Residue replacements in an antibody Fv modelled against a TfoX N-terminal domain

The target, from a TfoX N-terminal domain-containing protein of the Parcubacteria group: MSTSAEYTDYVLDQLSSLGVIHTSKMFGGVLLIIYGTQLGVIIEDILYFKVTAPELQTKLQTQGSQQFTYTRKDKEEPVVIKNWWSVPEEILEDRDKVVDLANITLGREDL

The starting Fv: VH: DVQLQESGPSLVKPSQTLSLTCSVTGDVDSVAFWSWIRKFPGNRLEYMGYVDLEGNTLYNPSLKSRISITRDTSKNQYYLDLNSVTTEDTATYYCANDDLDYWGQGTLVTVSA VL: DIVLTQSPATLSVTPGNSVSLSCRASQSVYNALHWYQQKSHESPRLLIKYVKYLESGIPSRFSGSGSGTDFTLSINSVETEDFGMYFCQQSVVYPLTFGGGTKLEIK

The predicted pose of the binder on its target:
């Protein structure tokens, strides 16, 4: 798994109004941390947010979001990471929408 | 589901290094990083830090130069080393997953001469 | 560090009655406030995330409210299995911090 520096810089720019986002290497991707809390992760040039609220998960699913999955060589079925939900491209491309979604996942706003 | 179990000595002398192991089983590949938390006598909980699958760490500044969290992913084991302990490090030590919704049973470590 | 102050330190209650436990933050944590229960000889158990979202398997007699700096955990009709320690935890600023706890005990 890999993530380009160009995509990471784009995501960080789209999210810049949230505050200082720290990055950490994970799974060959980039973990996004804000104020010591996991915001999300970038893997293979896809941004995922950590989404806990079931009603938000359902809403995102109807907008084309998918849970992160990967293949482990000692398992026949893909591993699903329950709370990592992809940010749809049309949301990511709209700075106001992606920032609003981030704030909801961080507990800074209600859905 | 994830299962965690702490192991290590229950008694450590002052100035020594406290070393604990967290052994994890179950759906471990879905966990992005693993955490250590301790509970002091008097019920105060302290988040100590984490290690991710690439070995990157984030430590509580209060423990800065004394703490080391490492991993052996081939064994599904995560390690806590706390150097130069004092009696104030006496606590129950827990490991937990990234969401802090799965915790080990905890292991009491007493620091005493 | 954000300090979370829980009150009261101890709360004695007769089963069947309702109680409220307070958690106050030294600065705004918005809605990033979570609640844990720890019974004797057990590990902490996550009850509620983000003020009000009950974890799977948590009885509906538990609820949470508040925002910013003032938060409440409510237990409607306390049952005997509810006795133990309750902790709040914030996820806004590193390091993550916990409240000092409220002991819920039978009276």
């Amino acid at each position: 798994m890999s993530t380009s520096a160009e995509y990471t810089d784009y995501v960080l720019d789209q999210l810049s109004s949230l505050g200082v986002i720290h990055t950490s290497k994970m799974f060959g991707g980039v973990l996004l941390i804000i104020y010591g809390t996991q915001l999300g992760v970038i893997i293979e040039d896809i941004l995922y947010f950590k989404v806990t609220a079931p009603e938000l998960q359902t809403k995102l699913q109807t907008q084309g979001s998918q849970q992160f999955t990967y293949t482990r060589k000692d398992k026949e079925e893909p591993v699903v990471i329950k709370n990592w939900w992809s940010v749809p491209e049309e949301i990511l491309e709209d700075r106001d929408k992606v920032v609003d979604l981030a704030n909801i996942t961080l507990g800074r706003e209600d859905l | 589901d994830v299962q965690l179990q702490e192991s290590g000595p229950s008694l450590v002398k002052p100035s020594q290094t406290l070393s604990l192991t967290c052994s994890v089983t179950g759906d471990v590949d879905s966990v992005a990083f693993w955490s250590w938390i301790r509970k002091f006598p008097g019920n105060r909980l302290e988040y100590m830090g984490y290690v991710d699958l690439e070995g990157n760490t984030l430590y509580n500044p209060s423990l800065k130069s004394r703490i080391s969290i490492t991993r052996d992913t081939s064994k599904n084991q995560y390690y806590l080393d706390l150097n130069s302990v004092t009696t104030e490090d006496t606590a129950t030590y827990y490991c937990a997953n990234d969401d802090l919704d799965y915790w080990g049973q905890g292991t009491l470590v007493t620091v005493s001469a | 560090d954000i300090v979370l102050t829980q009150s009261p330190a101890t709360l004695s209650v007769t089963p069947g009655n309702s109680v409220s436990l307070s958690c106050r933050a030294s600065q705004s944590v918005y809605n990033a406030l979570h609640w844990y229960q720890q019974k004797s000889h057990e590990s902490p158990r996550l009850l509620i995330k983000y003020v009000k979202y009950l974890e799977s398997g948590i009885p509906s007699r538990f609820s949470g409210s508040g925002s910013g700096t003032d938060f409440t955990l409510s237990i409607n009709s306390v049952e005997t299995e509810d006795f133990g320690m309750y902790f709040c935890q914030q996820s806004v600023v590193y390091p993550l911090t916990f409240g000092g706890g409220t002991k819920l005990e039978i009276k």

The site spans strands, loops and helices of the target. In the starting design, VH faces the strand residues Lys25, Gln38, Lys50 and Trp84 and the loop residues Phe27 and Arg72. VL meets the region around Gly36 and Thr37, the stretch from Thr52 to the helical Glu55, and the C-terminal loop from Gly107 to Asp110. Binder residues are labelled VH or VL throughout, and residues without a chain label belong to the target. Numbering is sequential along each chain and follows no antibody scheme.

Every structure and outcome here is computed, and none is measured in the laboratory. Each trial makes one or more replacements in the best design so far, called the incumbent, and is compared with it.

1. For VL V92T, predicted binding to the target is much lower. VL Val92, in CDR-L3, only grazes Ile34, Tyr35 and Thr37, and the threonine variant cannot be placed reliably on the target. Threonine has nearly the shape of valine but exchanges a methyl group for a hydroxyl. Such light contacts do not explain so large an effect, although the position may favor a nonpolar side chain. The starting design remains the incumbent.

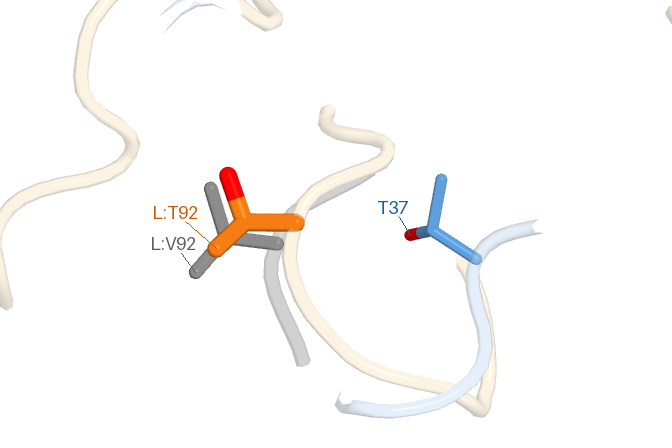
VL V92T near target Thr37, with the variant laid onto the earlier design's pose; the old side chain is gray, the new one orange and the target's residues blue. These views use one predicted model apiece and draw its polar contacts as dashes; the description keeps to bonds found in a majority of the models.

2. The model suggests that VL Y53G greatly hinders recognition of the target. VL Tyr53, in CDR-L2, lies against Ala53 and Glu55 and forms a hydrogen bond with the latter. Glycine has no side chain to do either job and also makes the backbone more flexible. The variant has no dependable pose, plausibly because it has lost its hold on this helix, and it is dropped.

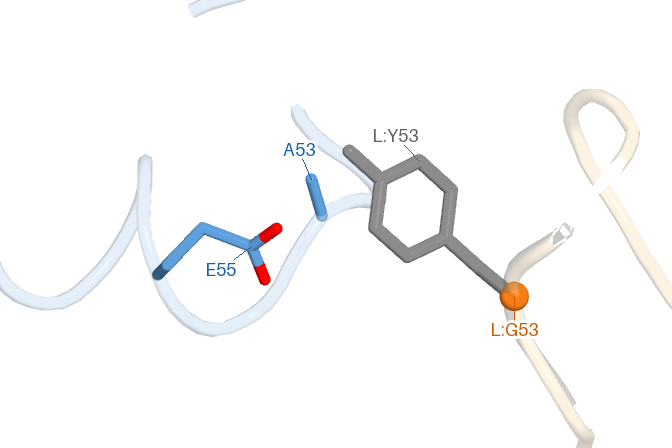
VL Y53G with target Ala53 and Glu55, the variant laid onto the earlier design's pose.

3. With VL Y53R, the binder likely ranks below the incumbent. Arginine could in principle pair with Glu55, but the model finds no convincing arrangement for the complex. The penalty is smaller than for glycine, so a long side chain may recover part of what tyrosine provides. Together, the two results suggest that the flat ring and its hydroxyl suit this surface better than a flexible positive charge. VL Tyr53 stays.

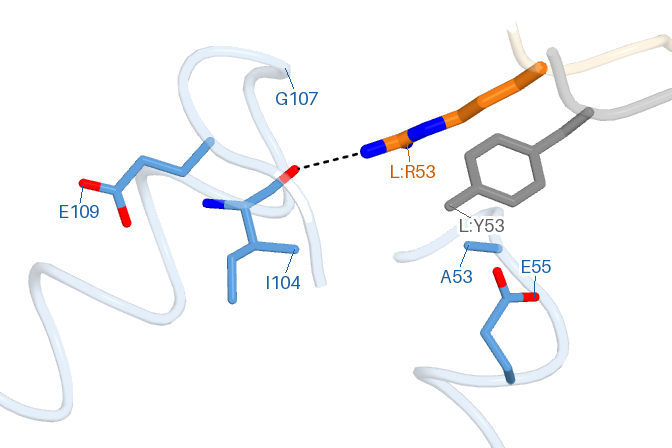
VL Y53R with target Ala53, Glu55, Ile104, Gly107 and Glu109.

4. If the binder acquires VH D99E and VL Y94D, the complex is expected to be less stable. In the incumbent, VH Asp99 of CDR-H3 forms a salt bridge with Lys50, and VL Tyr94 of CDR-L3 rests on Gly36. Glutamate keeps the charge but extends it by a methylene group, while aspartate puts a charge where a ring was. The variant's pose is uncertain, and the two effects cannot be separated. Neither replacement is kept.

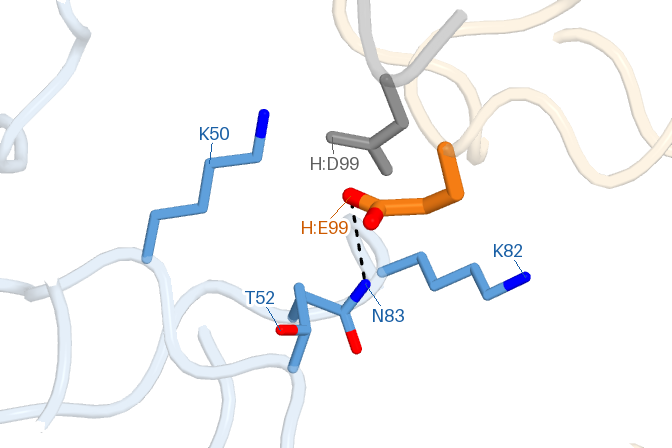
VH D99E with target Lys50, Thr52, Lys82 and Asn83.

5. In the computational screen, VH D52H together with VL Y94R is predicted to weaken binding. VH Asp52, in CDR-H2, brushes Ser24 and Met26, whereas histidine brushes Leu31. VL Arg94 packs against Gly36, as the tyrosine does, and adds a hydrogen bond to its backbone. VL Ala32 also gains a main-chain hydrogen bond with Gly107. These gains leave the decline unexplained, though both replacements make the binder more positive, which may carry a cost. The incumbent stands.

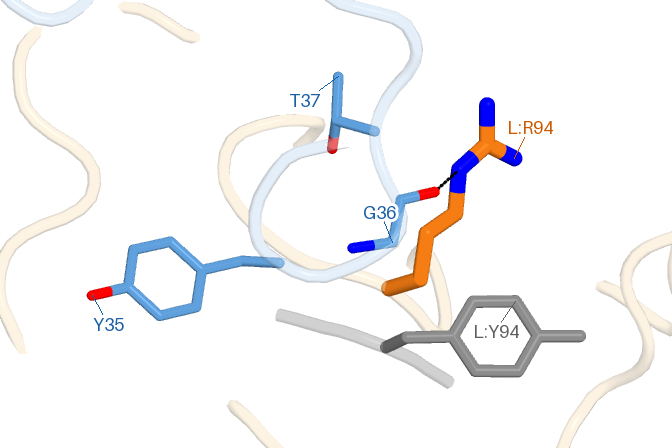
VL Y94R with target Tyr35, Gly36 and Thr37.

6. The pair VL Y30D and VL V92N weakens predicted binding sharply. VL Tyr30, in CDR-L1, packs against Arg108, and VL Val92 makes the light contacts seen in trial 1. Aspartate complements the charge of arginine but lacks a broad face for it to lie on, and asparagine again makes VL position 92 polar. No reliable pose emerges. Either replacement could be responsible, and both are discarded.

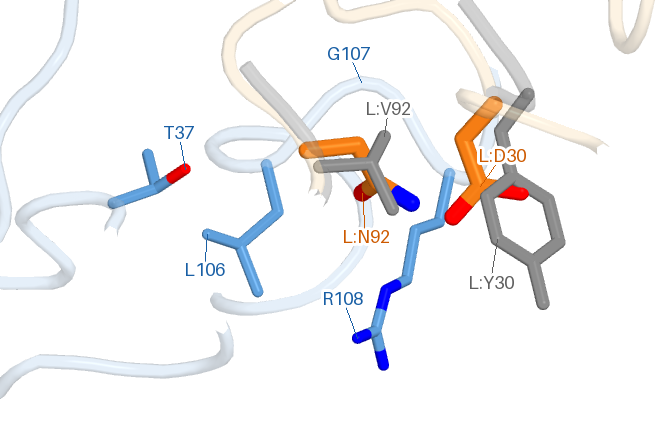
VL V92N and VL Y30D with target Thr37, Leu106, Gly107 and Arg108, the variant laid onto the earlier design's pose.

7. For VH D29W, predicted binding to the target is higher. VH Asp29, in CDR-H1, forms a salt bridge with Arg72. Tryptophan gives this up, packing instead against Phe27 and Tyr70 and forming a hydrogen bond with Tyr70. Elsewhere, VH Asp99 now packs against Lys50, and VL Tyr94 loses its packing on Gly36. Burying an indole ring among aromatic residues is probably worth more than an ion pair that must compete with water. The variant becomes the incumbent.

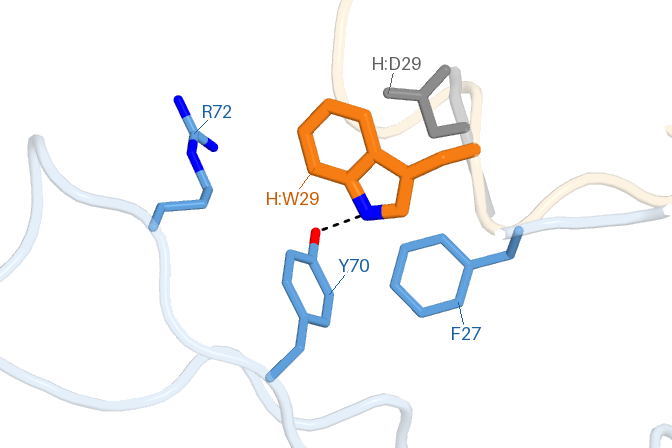
VH D29W with target Phe27, Tyr70 and Arg72, the old binder laid onto the new pose.

8. The model suggests that VL Y94S enhances recognition of the target. By now VL Tyr94 only skims Tyr35, and serine does the same. VH Trp29 loses its packing on Tyr70, and VL Asn31 its packing on Gly107, so the contacts do not account for the improvement. One possibility is that a small neutral residue is easier to accommodate where a large ring has little to do. VL Ser94 is carried forward.

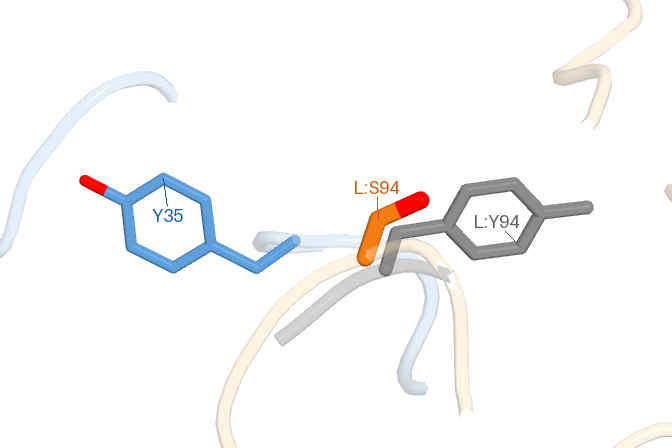
VL Y94S beside target Tyr35.

9. With VL A32H, the binder likely ranks far below the incumbent. VL Ala32, in CDR-L1, makes only marginal contact with Leu106 and Gly107. Histidine packs against both, reaches Thr37 and forms a hydrogen bond with the backbone of Leu106. VH Trp29 regains Tyr70 and VL Ser91 bonds through its backbone to Thr37, but VL Tyr50 loses its packing on Gly107. The imidazole may crowd a spot where the target's backbone needs to come close, so added contacts need not mean a better fit. The alanine stays.

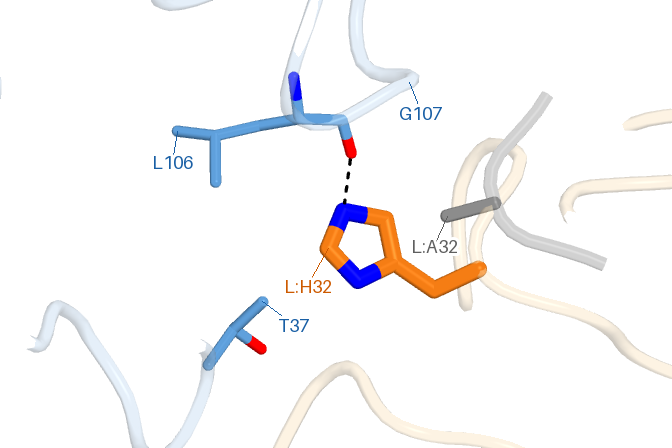
VL A32H with target Thr37, Leu106 and Gly107.

10. If the binder acquires VH A32L and VH N56T, the complex is expected to be much less stable. VH Ala32, in CDR-H1, has no consistent contact in this incumbent, whereas leucine reaches the hydrophobic side chains of Met26, Leu31 and Trp84. At VH position 56 in CDR-H2, asparagine and threonine both just graze Ser24. VL Asn31 regains its packing on Gly107, and VL Ser91 its backbone bond to Thr37. Nothing in these contacts explains the loss or assigns it to one replacement. The pair is set aside.

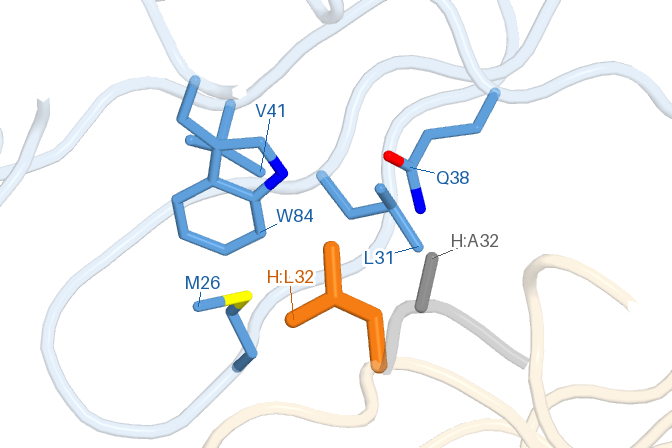
VH A32L with target Met26, Leu31, Gln38, Val41 and Trp84.

11. In the computational screen, VH F33D is predicted to weaken binding severely. VH Phe33, in CDR-H1, touches Gln38 only lightly in the incumbent, yet the aspartate variant has no trustworthy pose. The nearby strand carries the nonpolar Leu31 and Ile33, where a carboxylate would probably shed water without finding a partner. The ring may also support the shape of its own loop. VH Phe33 is retained.

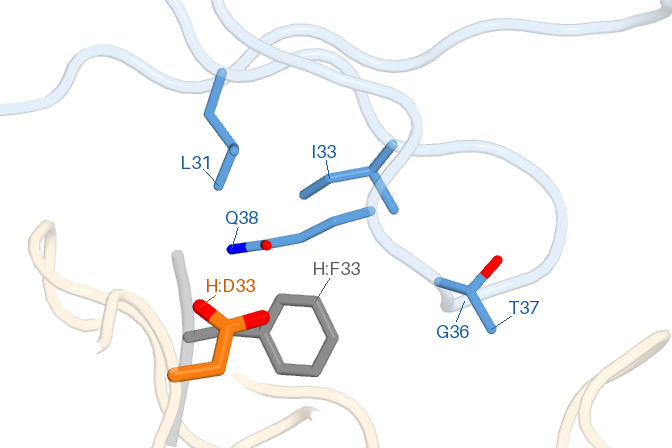
VH F33D with target Leu31, Ile33, Gly36, Thr37 and Gln38.

12. VL N31Y improves predicted binding greatly. VL Asn31, in CDR-L1, forms a main-chain hydrogen bond with Gly107 and also bonds to Asp110. Tyrosine preserves the main-chain bond and trades the other for packing against Glu109 and Asp110. Around it, VL Ala32 settles on Gly107, VL Lys52 forms a salt bridge with Asp110, and VL Val92 packs against Arg108. The ring appears to give the target's C-terminal loop a surface to rest on, drawing neighboring residues into contact. This variant is the new incumbent.

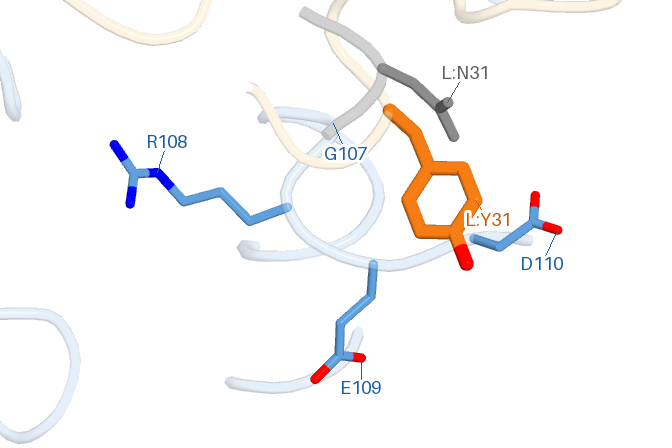
VL N31Y with target Gly107, Arg108, Glu109 and Asp110.

13. For VH A32L on its own, predicted binding to the target is lower. VH Ala32 now packs against Trp84. Leucine keeps that contact and adds Phe27 and Ile81, a different setting from the one it finds in trial 10. The chemistry is well matched, so the contacts give no clear cause, but the larger side chain may be hard to accommodate with the rest of the binder unchanged. The incumbent keeps its alanine.

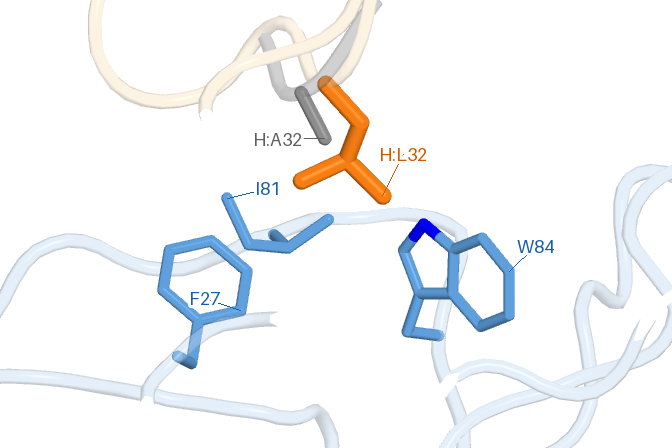
VH A32L with target Phe27, Ile81 and Trp84.

14. The model suggests that VL Y50P strongly hinders recognition of the target. VL Tyr50, in CDR-L2, forms hydrogen bonds with Thr52 and the backbone of Thr105, and packs against Gly107. Proline makes no lasting contact and restricts the backbone. Although VL Tyr31 gains packing on Gly107, VL Ala32 loses it, VL Val92 loses a backbone bond to Arg108, and VH Trp29 leaves Val79. The tyrosine seems to bridge two parts of the site and steady contacts beyond its own, and it is retained.

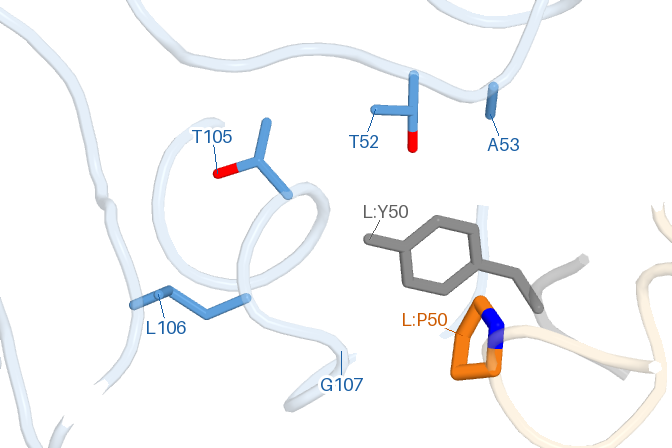
VL Y50P with target Thr52, Ala53, Thr105, Leu106 and Gly107.

15. With VH E54D and VL Y31R, the binder likely ranks far below the incumbent. VH Glu54, in CDR-H2, packs against Met26 and bonds to the backbone of Phe27. Aspartate keeps both interactions and adds a bond to the backbone of Met26. VL Arg31 keeps the main-chain bond to Gly107 and both packs and pairs with Asp110, but no longer covers Glu109. VL Tyr53 gains a hydrogen bond to Glu55, while the contacts of VH Asp52 with Met26 and VL Ala32 with Gly107 disappear, as does the salt bridge from VL Lys52 to Asp110. Arginine may merely take over the lysine's partner while giving up the ring's packing. That reading agrees with trial 12, but a contribution from VH E54D cannot be excluded. Neither is kept.

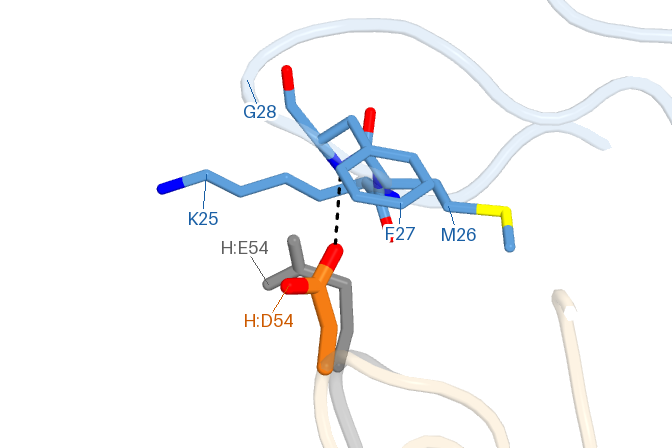
VH E54D with target Lys25, Met26, Phe27 and Gly28.

16. If the binder acquires VH A32L and VH D98G, the complex is expected to be more stable. VH Asp98, in CDR-H3, forms a salt bridge with Lys50, whereas glycine only brushes Gly36. The binder shifts on the target, and VH Leu32 packs against Met26 and Leu31 as well as the Trp84 that alanine touches. VH Trp29 gains Met26 while giving up packing on Arg72 and Val79 and a backbone bond to Tyr70. VH Asp27 now forms a hydrogen bond with Tyr70 and a salt bridge with Arg72. Since leucine alone lowers predicted binding in this same incumbent, the glycine makes the difference, perhaps by freeing the binder to settle into a pose that suits leucine. VH D98G is not tested alone, so the gain belongs to the pair, and both are kept.

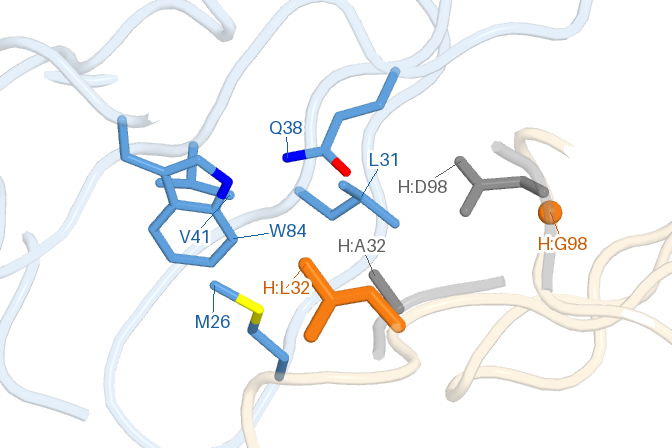
VH A32L and VH D98G with target Met26, Leu31, Gln38, Val41 and Trp84, the old binder laid onto the new pose.

The best design overall is that of trial 16, which carries VH D29W, A32L and D98G together with VL N31Y and Y94S. It is predicted to bind far better than the starting Fv, and its interface is modelled with confidence.

The final Fv: VH: DVQLQESGPSLVKPSQTLSLTCSVTGDVWSVLFWSWIRKFPGNRLEYMGYVDLEGNTLYNPSLKSRISITRDTSKNQYYLDLNSVTTEDTATYYCANGDLDYWGQGTLVTVSA VL: DIVLTQSPATLSVTPGNSVSLSCRASQSVYYALHWYQQKSHESPRLLIKYVKYLESGIPSRFSGSGSGTDFTLSINSVETEDFGMYFCQQSVVSPLTFGGGTKLEIK

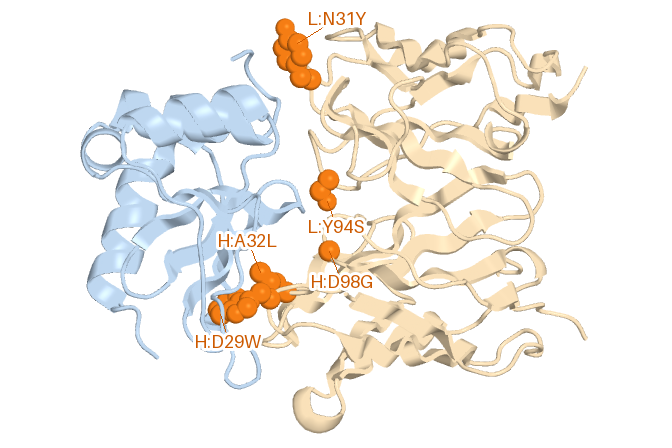
The whole final complex, with the target pale blue, the binder pale orange and the side chains that differ from the start shown as orange spheres.

On the VH side, the predictions favor large nonpolar side chains over the target's hydrophobic face. VH Trp29 lies among Met26, Ile43, Phe68, Tyr70, Ile81 and Trp84, and VH Phe33 covers Leu31, Ile33, Thr37 and Gln38, with VH Tyr50 and VH Leu53 adding packing on Ile33 and Met26, respectively. VH Leu32 joins this cluster, but is favored only in the company of VH Gly98. Acidic residues supply the polar contacts: VH Asp27 pairs with Arg72, VH Asp99 and VH Asp101 with Lys50, and VH Asp52 and VH Glu54 form hydrogen bonds along Ser24 and Lys25.

On the VL side, the predictions favor tyrosines. VL Tyr30 and VL Tyr31 lie along the loop from Gly107 to Asp110, VL Tyr50 links Thr52 to the stretch from Thr105 to Gly107, and VL Tyr53 covers Thr52 through Glu55. Small residues are preferred at VL positions 32 and 94, and valine at VL position 92, beside Arg108. The changes to avoid are removing the rings at VH position 33 or VL positions 50 and 53, adding bulk at VL position 32, and making VL position 92 polar. Every trial that exchanges an aromatic residue for a charged one, alone or with another replacement, lowers predicted binding, even when the target offers an opposite charge nearby.